Biochemist: The target is a YciI family protein from Actinomadura.

Target sequence: MLHLLRLEYTKSEQAAEPHIKDHVAFLDRHHAAGTFLVSGQTVPSEQGGLIIAAGVDRATAEKIAAEDPFVHADVGRYTITTIVPGRTHPDLAGLLALDTP

Starting binder: SSPYTLERLQSWIDTTKAQIEYVEANPEFFSEEVRQAALKFLKARLAKLERMYEEAKAENAAGGGSSQQQ

Predicted structure:
Amino acid sequence: MLHLLRLEYTKSEQAAEPHIKDHVAFLDRHHAAGTFLVSGQTVPSEQGGLIIAAGVDRATAEKIAAEDPFVHADVGRYTITTIVPGRTHPDLAGLLALDTP
Amino acid sequence: SSPYTLERLQSWIDTTKAQIEYVEANPEFFSEEVRQAALKFLKARLAKLERMYEEAKAENAAGGGSSQQQ
């Protein structure tokens, strides 16, 4: 399963600035663990961000999102969309099609 | 037959092993529930990749040892 973690700022992008270093450390830990496959800012950036997560169930993805320093500081919140991948690029199939519950 | 080369499978095996080692070495970076869920997935992926590697290796050996039918 893939989880799309859509971050929206609850105040402003500027209000989030004091928490950016802790937020980046949170992202780095999950990227190093392989749980986060992609993370990035929206274009334009004030609309928030998106994380593509894998290798956990939906309940675990929710716990991970709730641990984001932006959520703890009340400067961001997540909406999560979970999909079962249908069609994938062949170079990504081993990351996506080989996942087990 | 495997749709992936032995090199591709080995690369994914190596990456998955590194991710397991990272999570095991850094228990303070994750809640215990998240850490155990991630390890369960990573270990299951590694086992599947290793089975696929051995199957692909056996197929290559059988294909290399299998000559034309007479």

Structural biologist: Every structure and binding outcome here is a computational prediction, and none comes from an assay.

Biochemist: The first round is L42Y+M52K. In the binder's second helix, L42 grazes target A33 and M52 rests against target L98. Does the variant bind more tightly?

Structural biologist: No, predicted binding is far weaker, with no reliable placement on the target. Tyrosine may be too bulky, or lysine a poor partner for leucine. The starting design remains the current lead.

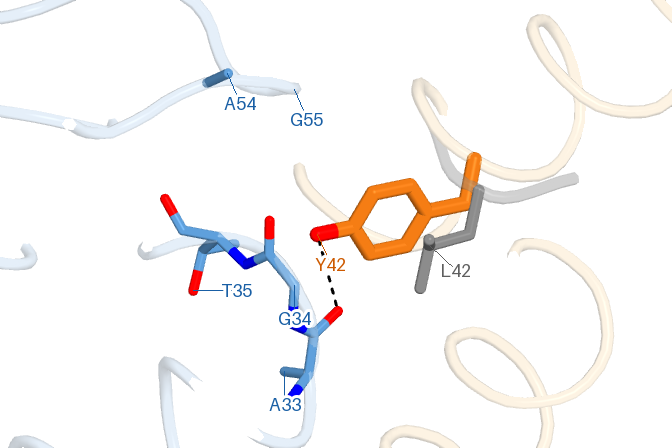
L42Y near target A33, G34 and T35, with the old side chain gray, the new one orange and target residues blue. Here and below, any dashes link polar atoms that lie close in one sampled model; some don't hold up in repeat predictions, and the text doesn't count them.

Biochemist: In the same helix, E33 brushes target K63 and R45 forms a salt bridge with target D99. Does E33D+R45A impair binding?

Structural biologist: Yes, in the prediction, and the binding mode becomes uncertain. Alanine offers neither charge nor much contact surface, which may contribute. We keep neither substitution.

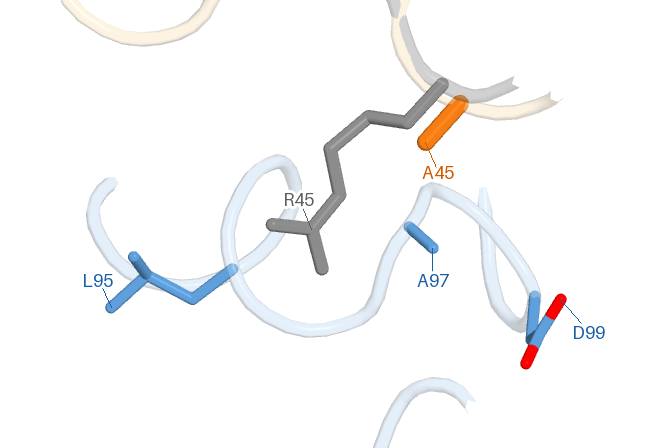
R45A beside target L95, A97 and D99.

Biochemist: How would you classify S31F+R45N? Binder S31, in the loop between the helices, hydrogen-bonds to target E67, and R45 has that salt bridge.

Structural biologist: Predicted binding is greatly decreased, with no dependable complex, so the pair is dropped. Phenylalanine cannot replace serine's hydrogen bond and may crowd the loop, though the two effects aren't separable.

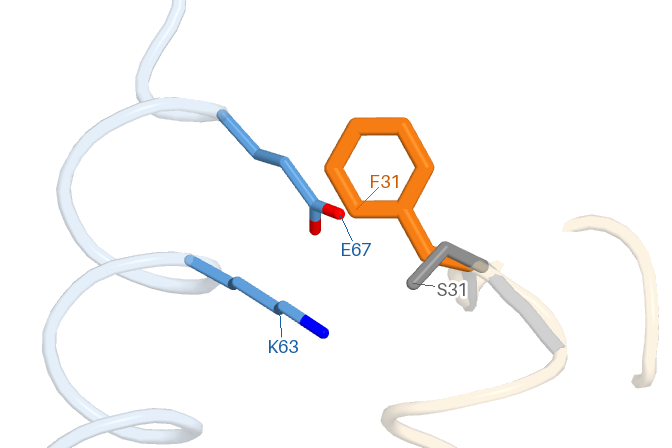
S31F near target K63 and E67, with the variant laid onto the earlier design's pose.

Biochemist: S31N+L49M changes that serine and binder L49, which lies against target L98. Is binding tighter?

Structural biologist: No, modelled binding is essentially unchanged, and the current lead stays. N31 only skims E67, M49 maintains the L98 contact, and binder V34 reaches target T60. Methionine seems an adequate hydrophobic stand-in, and the serine's bond looks dispensable here.

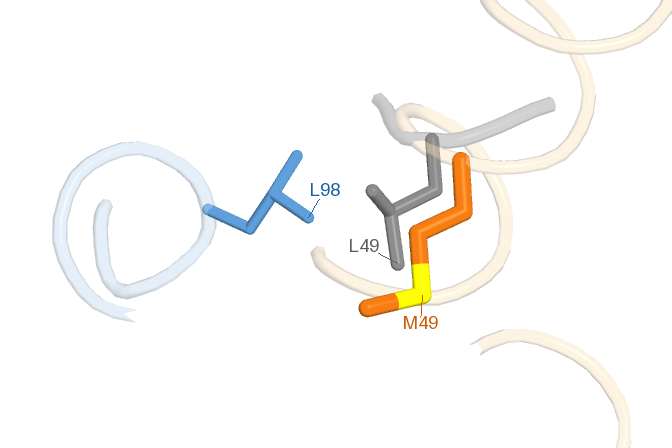
L49M beside target L98.

Biochemist: Binder loop residue F30 sits against target R29, H30 and A33, while E33 is at the edge of target K63. Does F30Y+E33D impair binding?

Structural biologist: No, predicted binding is left about the same, and neither is adopted. Y30 retains the ring contacts, both it and binder F29 hydrogen-bond with target R29, and D33 forms a salt bridge with K63. However, binder R8 loses its salt bridge to target D91, and binder Y22 leaves R29 and A33. Gains and losses may cancel.

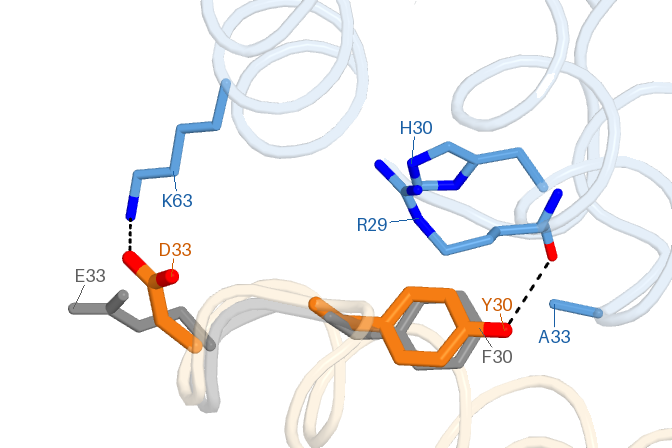
F30Y+E33D with target R29, H30, A33 and K63.

Biochemist: What is the effect of W12N+E33Q? W12, in the binder's first helix, covers target G94, and E33 lightly contacts K63.

Structural biologist: A large predicted decrease, without a credible pose, so we discard it. Glycine leaves room for a broad ring to lie against the target backbone, a surface asparagine probably cannot cover. Losing E33's charge could also matter.

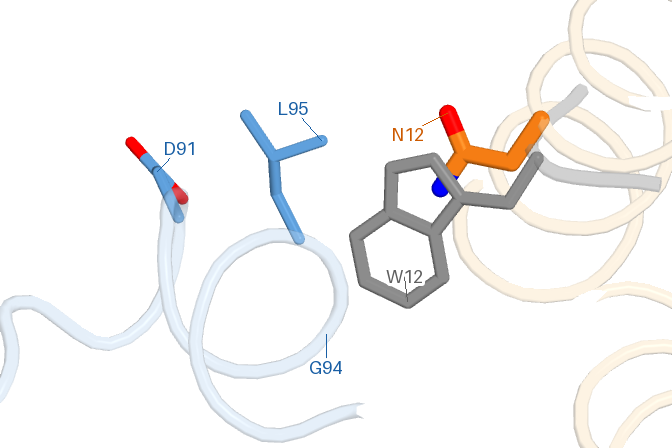
W12N near target D91, G94 and L95.

Biochemist: In Q19H+R45N, the binder's first-helix glutamine touches target A33 and G34, and its arginine pairs with D99. Does this bind more tightly?

Structural biologist: Yes, it is predicted to, and it becomes the current lead. H19 preserves those contacts and hydrogen-bonds to the backbone of target A32. N45 trades the salt bridge for contact with target A97 and L98. Binder W12 gains D91, while M52 loses L98. The new fit may explain the gain, but neither substitution earns sole credit. It does suggest phenylalanine was the main trouble in S31F+R45N.

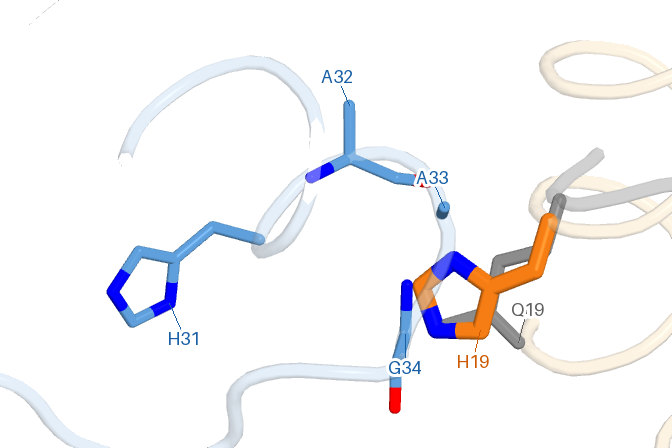
Q19H beside target A32, A33 and G34.

Biochemist: Does H19F+F41R impair binding? Binder H19 has that backbone bond, and F41, in the second helix, lies over target G55 and V56.

Structural biologist: Yes, severely in the model, which finds no convincing complex. Phenylalanine lacks histidine's hydrogen-bonding nitrogens, and arginine brings charge to a largely nonpolar contact. Either could be responsible, and both are set aside.

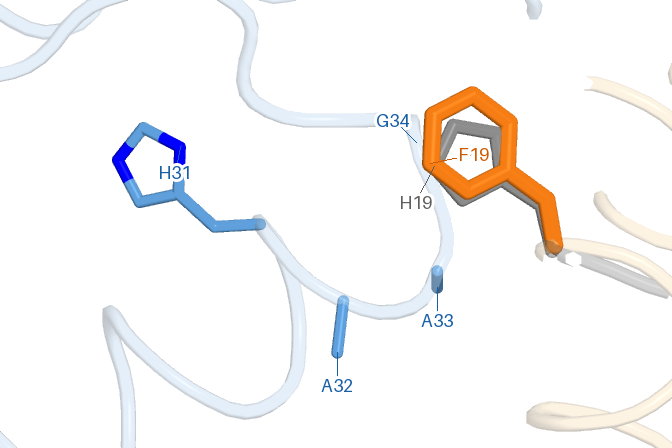
H19F near target A32, A33 and G34.

Biochemist: How does A37Y+K48Q rate? In the binder's second helix, A37 meets target T60, and K48 grazes target A97 and T100.

Structural biologist: Computed binding drops sharply, the placement is unreliable, and the current lead stands. I suspect tyrosine cannot fit where alanine approaches so closely, although K48Q may contribute.

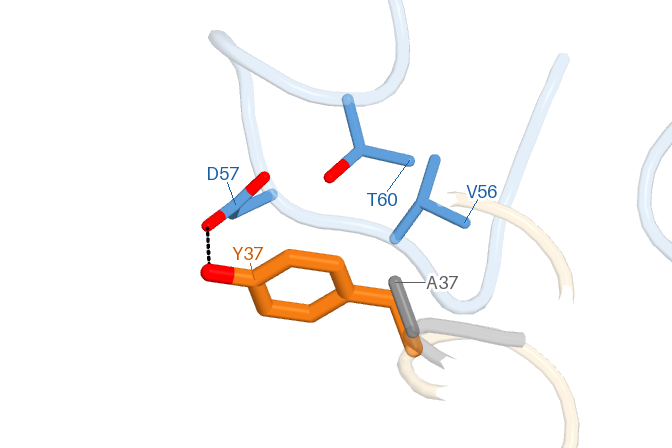
A37Y near target V56, D57 and T60.

Biochemist: S31T+A47P replaces the binder serine bonded to E67 and a second-helix alanine with no steady target contact. Is binding tighter?

Structural biologist: No, it is predicted to be weaker, so neither stays. T31 hardly reaches E67, P47 makes no stable contact, and binder Y22 loses target A33. Since weakening the E67 contact was tolerated with asparagine, proline's tendency to disrupt helices is a plausible cause.

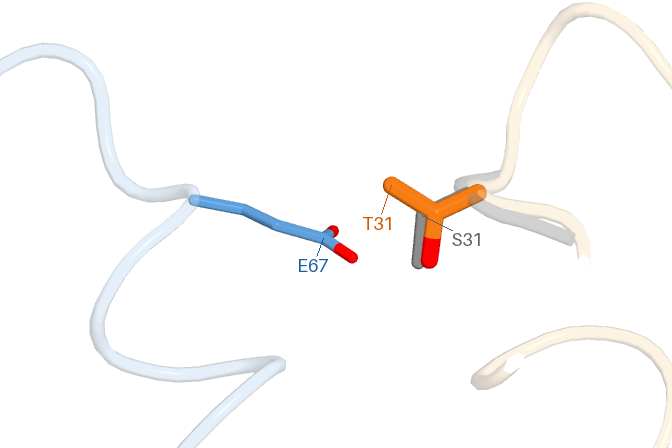
S31T beside target E67.

Biochemist: Binder R8, in the first helix, forms a salt bridge with D91, and L42 just reaches target A33. Does R8N+L42V impair binding?

Structural biologist: Yes, predicted binding suffers badly, with no trustworthy pose, and we drop both. Asparagine is shorter and uncharged, while valine has less reach than leucine and suits helices less well. The salt bridge also vanished with F30Y+E33D at no net cost, so its loss may not explain everything.

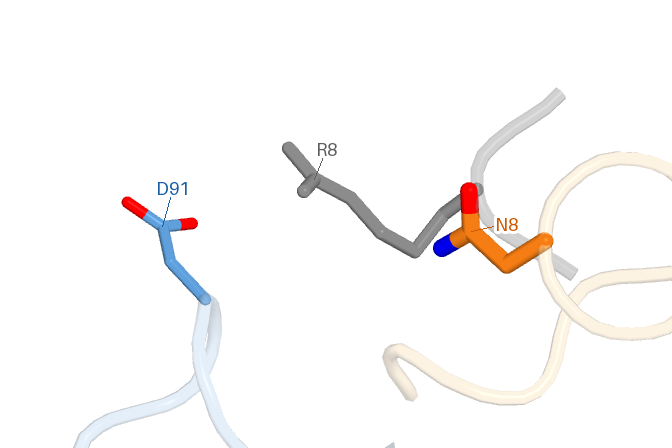
R8N near target D91.

Biochemist: How do you classify F29L+E33V? Binder loop residue F29 leans on target R29, and in the current lead E33 forms a salt bridge with K63.

Structural biologist: Greatly decreased in the prediction, so it is not kept. L29 still touches R29 and hydrogen-bonds to it through its own backbone. V33 touches K63 without pairing charges, and binder Y22 loses A33. Removing an aromatic face beside arginine and an acid beside lysine could both be costly.

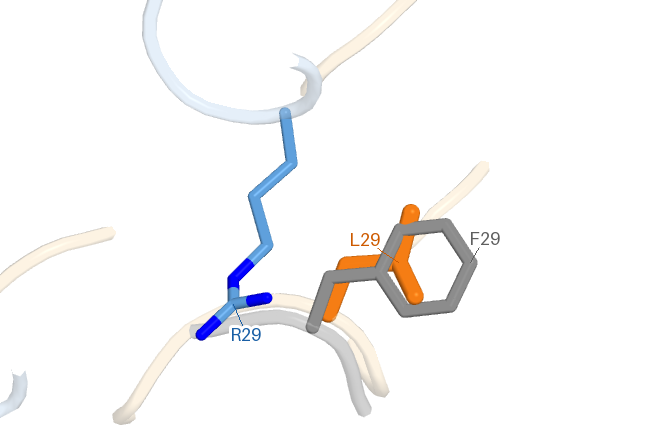
F29L beside target R29.

Biochemist: F29I+F41W alters the binder ring against R29 and the one over G55 and V56. Does it bind more tightly?

Structural biologist: No, modelled binding is much weaker, and the current lead holds. I29 contacts R29 much as leucine did, while W41 touches G55 but loses V56. Position 29 may need its ring, or tryptophan may fit poorly. These modest contact changes don't explain so large a drop.

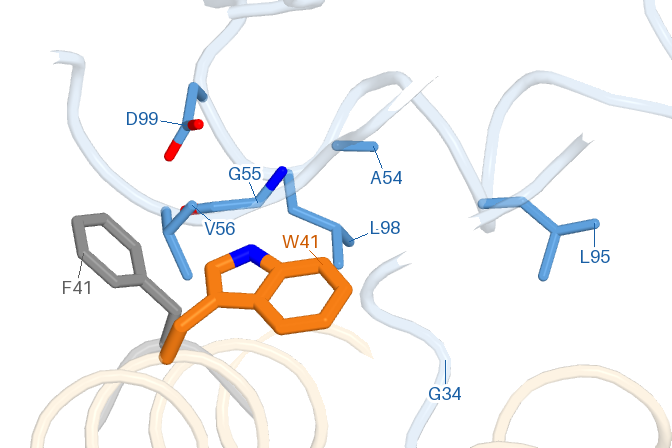
F41W among target residues including G55, V56 and L98.

Biochemist: Binder W12 now spans target D91, A93, G94 and L95, and F30 contacts target R29, H30 and A33. Does W12F+F30L impair binding?

Structural biologist: Yes, heavily by prediction, leaving no well-defined complex, so both are rejected. Each side chain stays hydrophobic but shrinks, suggesting that ring size and shape matter at one or both sites.

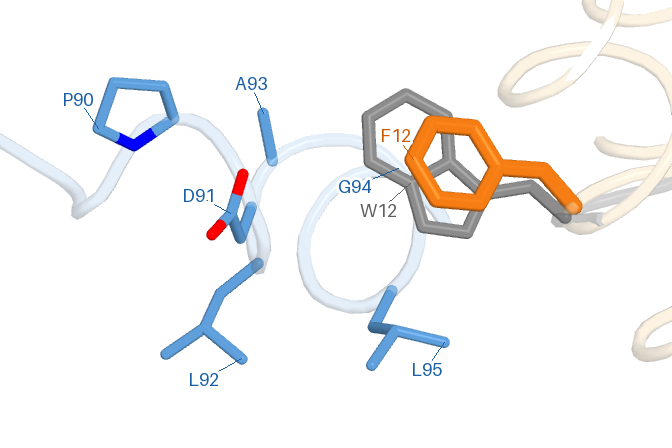
W12F near target D91, A93, G94 and L95, with the variant laid onto the earlier design's pose.

Biochemist: What is the effect of Y22W+S31K? Y22, in the binder's first helix, lies against target R29, A32 and A33, and S31 bonds to E67.

Structural biologist: Predicted binding falls steeply, with no secure placement, and neither is retained. Lysine might seem a natural partner for E67, but could be too long here, or tryptophan too wide at 22.

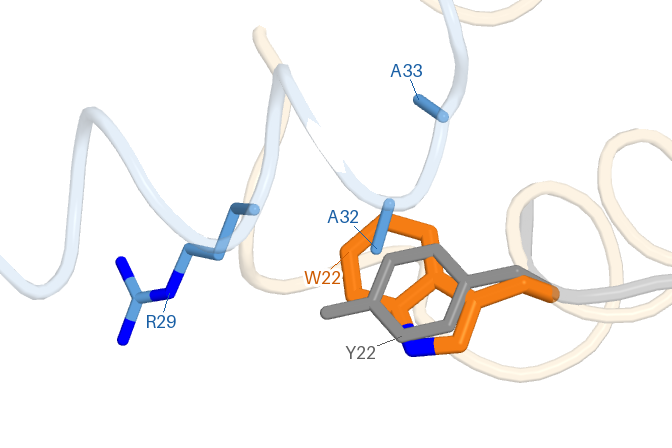
Y22W near target R29, A32 and A33, with the variant laid onto the earlier design's pose.

Biochemist: In Y4F+L42K, the tyrosine near the binder's N-terminus touches target A93, and the leucine grazes target A33. Is binding tighter?

Structural biologist: Yes, it is computed to be tighter, making this the current lead. F4 keeps A93. K42 lies against A33 and hydrogen-bonds to its backbone and to target T35. Binder R8 and N45 gain bonds to the backbones of target P90 and L98, respectively, and M52 regains L98, although H19 loses its A32 bond and Y22 leaves R29. Lysine's slender chain and polar tip probably suit this site, but Y4F may share the credit.

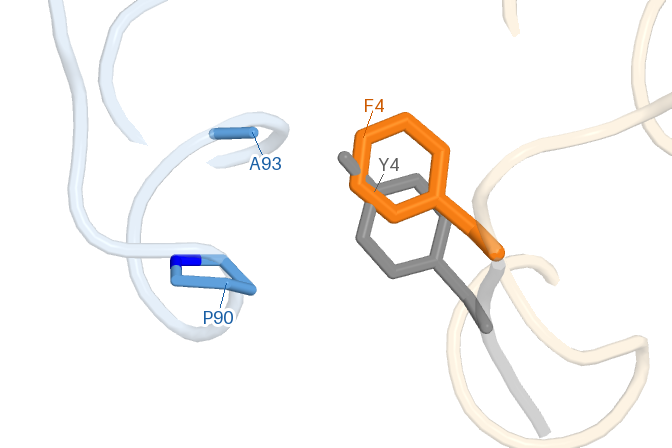
Y4F beside target P90 and A93.

Biochemist: Does T15I+R35Y impair binding? Neither binder residue, T15 in the first helix or R35 in the second, has steady target contact.

Structural biologist: No, it improves predicted binding and becomes the current lead. I15 reaches target L95, while Y35 makes no lasting contact. The added hydrophobic contact is the likelier explanation, though an indirect effect of tyrosine remains possible.

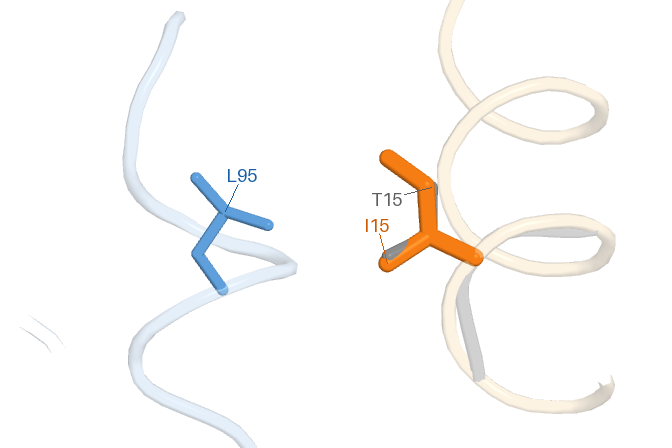
T15I beside target L95.

Biochemist: Which design is best overall?

Structural biologist: That one, carrying Y4F+T15I+Q19H+R35Y+L42K+R45N. It is predicted to bind far better than the start, with a confidently modelled interface.

Final binder: SSPFTLERLQSWIDITKAHIEYVEANPEFFSEEVYQAALKFKKANLAKLERMYEEAKAENAAGGGSSQQQ

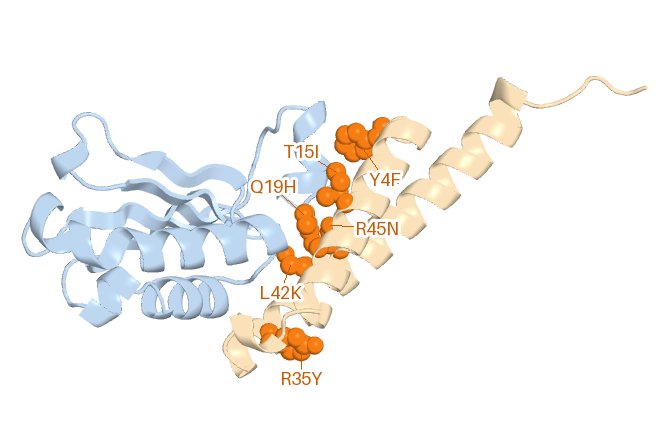
The final complex, with the target pale blue, the binder pale orange and side chains that differ from the start as orange spheres.

Biochemist: What does this target want from a binder?

Structural biologist: The predictions favor hydrophobic coverage of the target's P90 to L95 stretch by binder F4, W12 and I15, with R8 pairing with D91. Around target R29 to G34, they favor rings at binder 19, 22, 29 and 30, with tyrosine tolerated at 30. Binder F41 covers target G55 to D57, and small A37 fits against T60.

Polar positions seem to need the right reach: K42 for target A33 and T35, N45 for the L98 backbone, a small polar residue at 31 near E67, and an acid at 33 near K63.

The predictions argue against shrinking the rings at 12, 29 and 30, adding bulk at 22, 31, 37 or 41, and putting proline inside a helix. Because the substitutions come in pairs, each single-position preference remains an inference.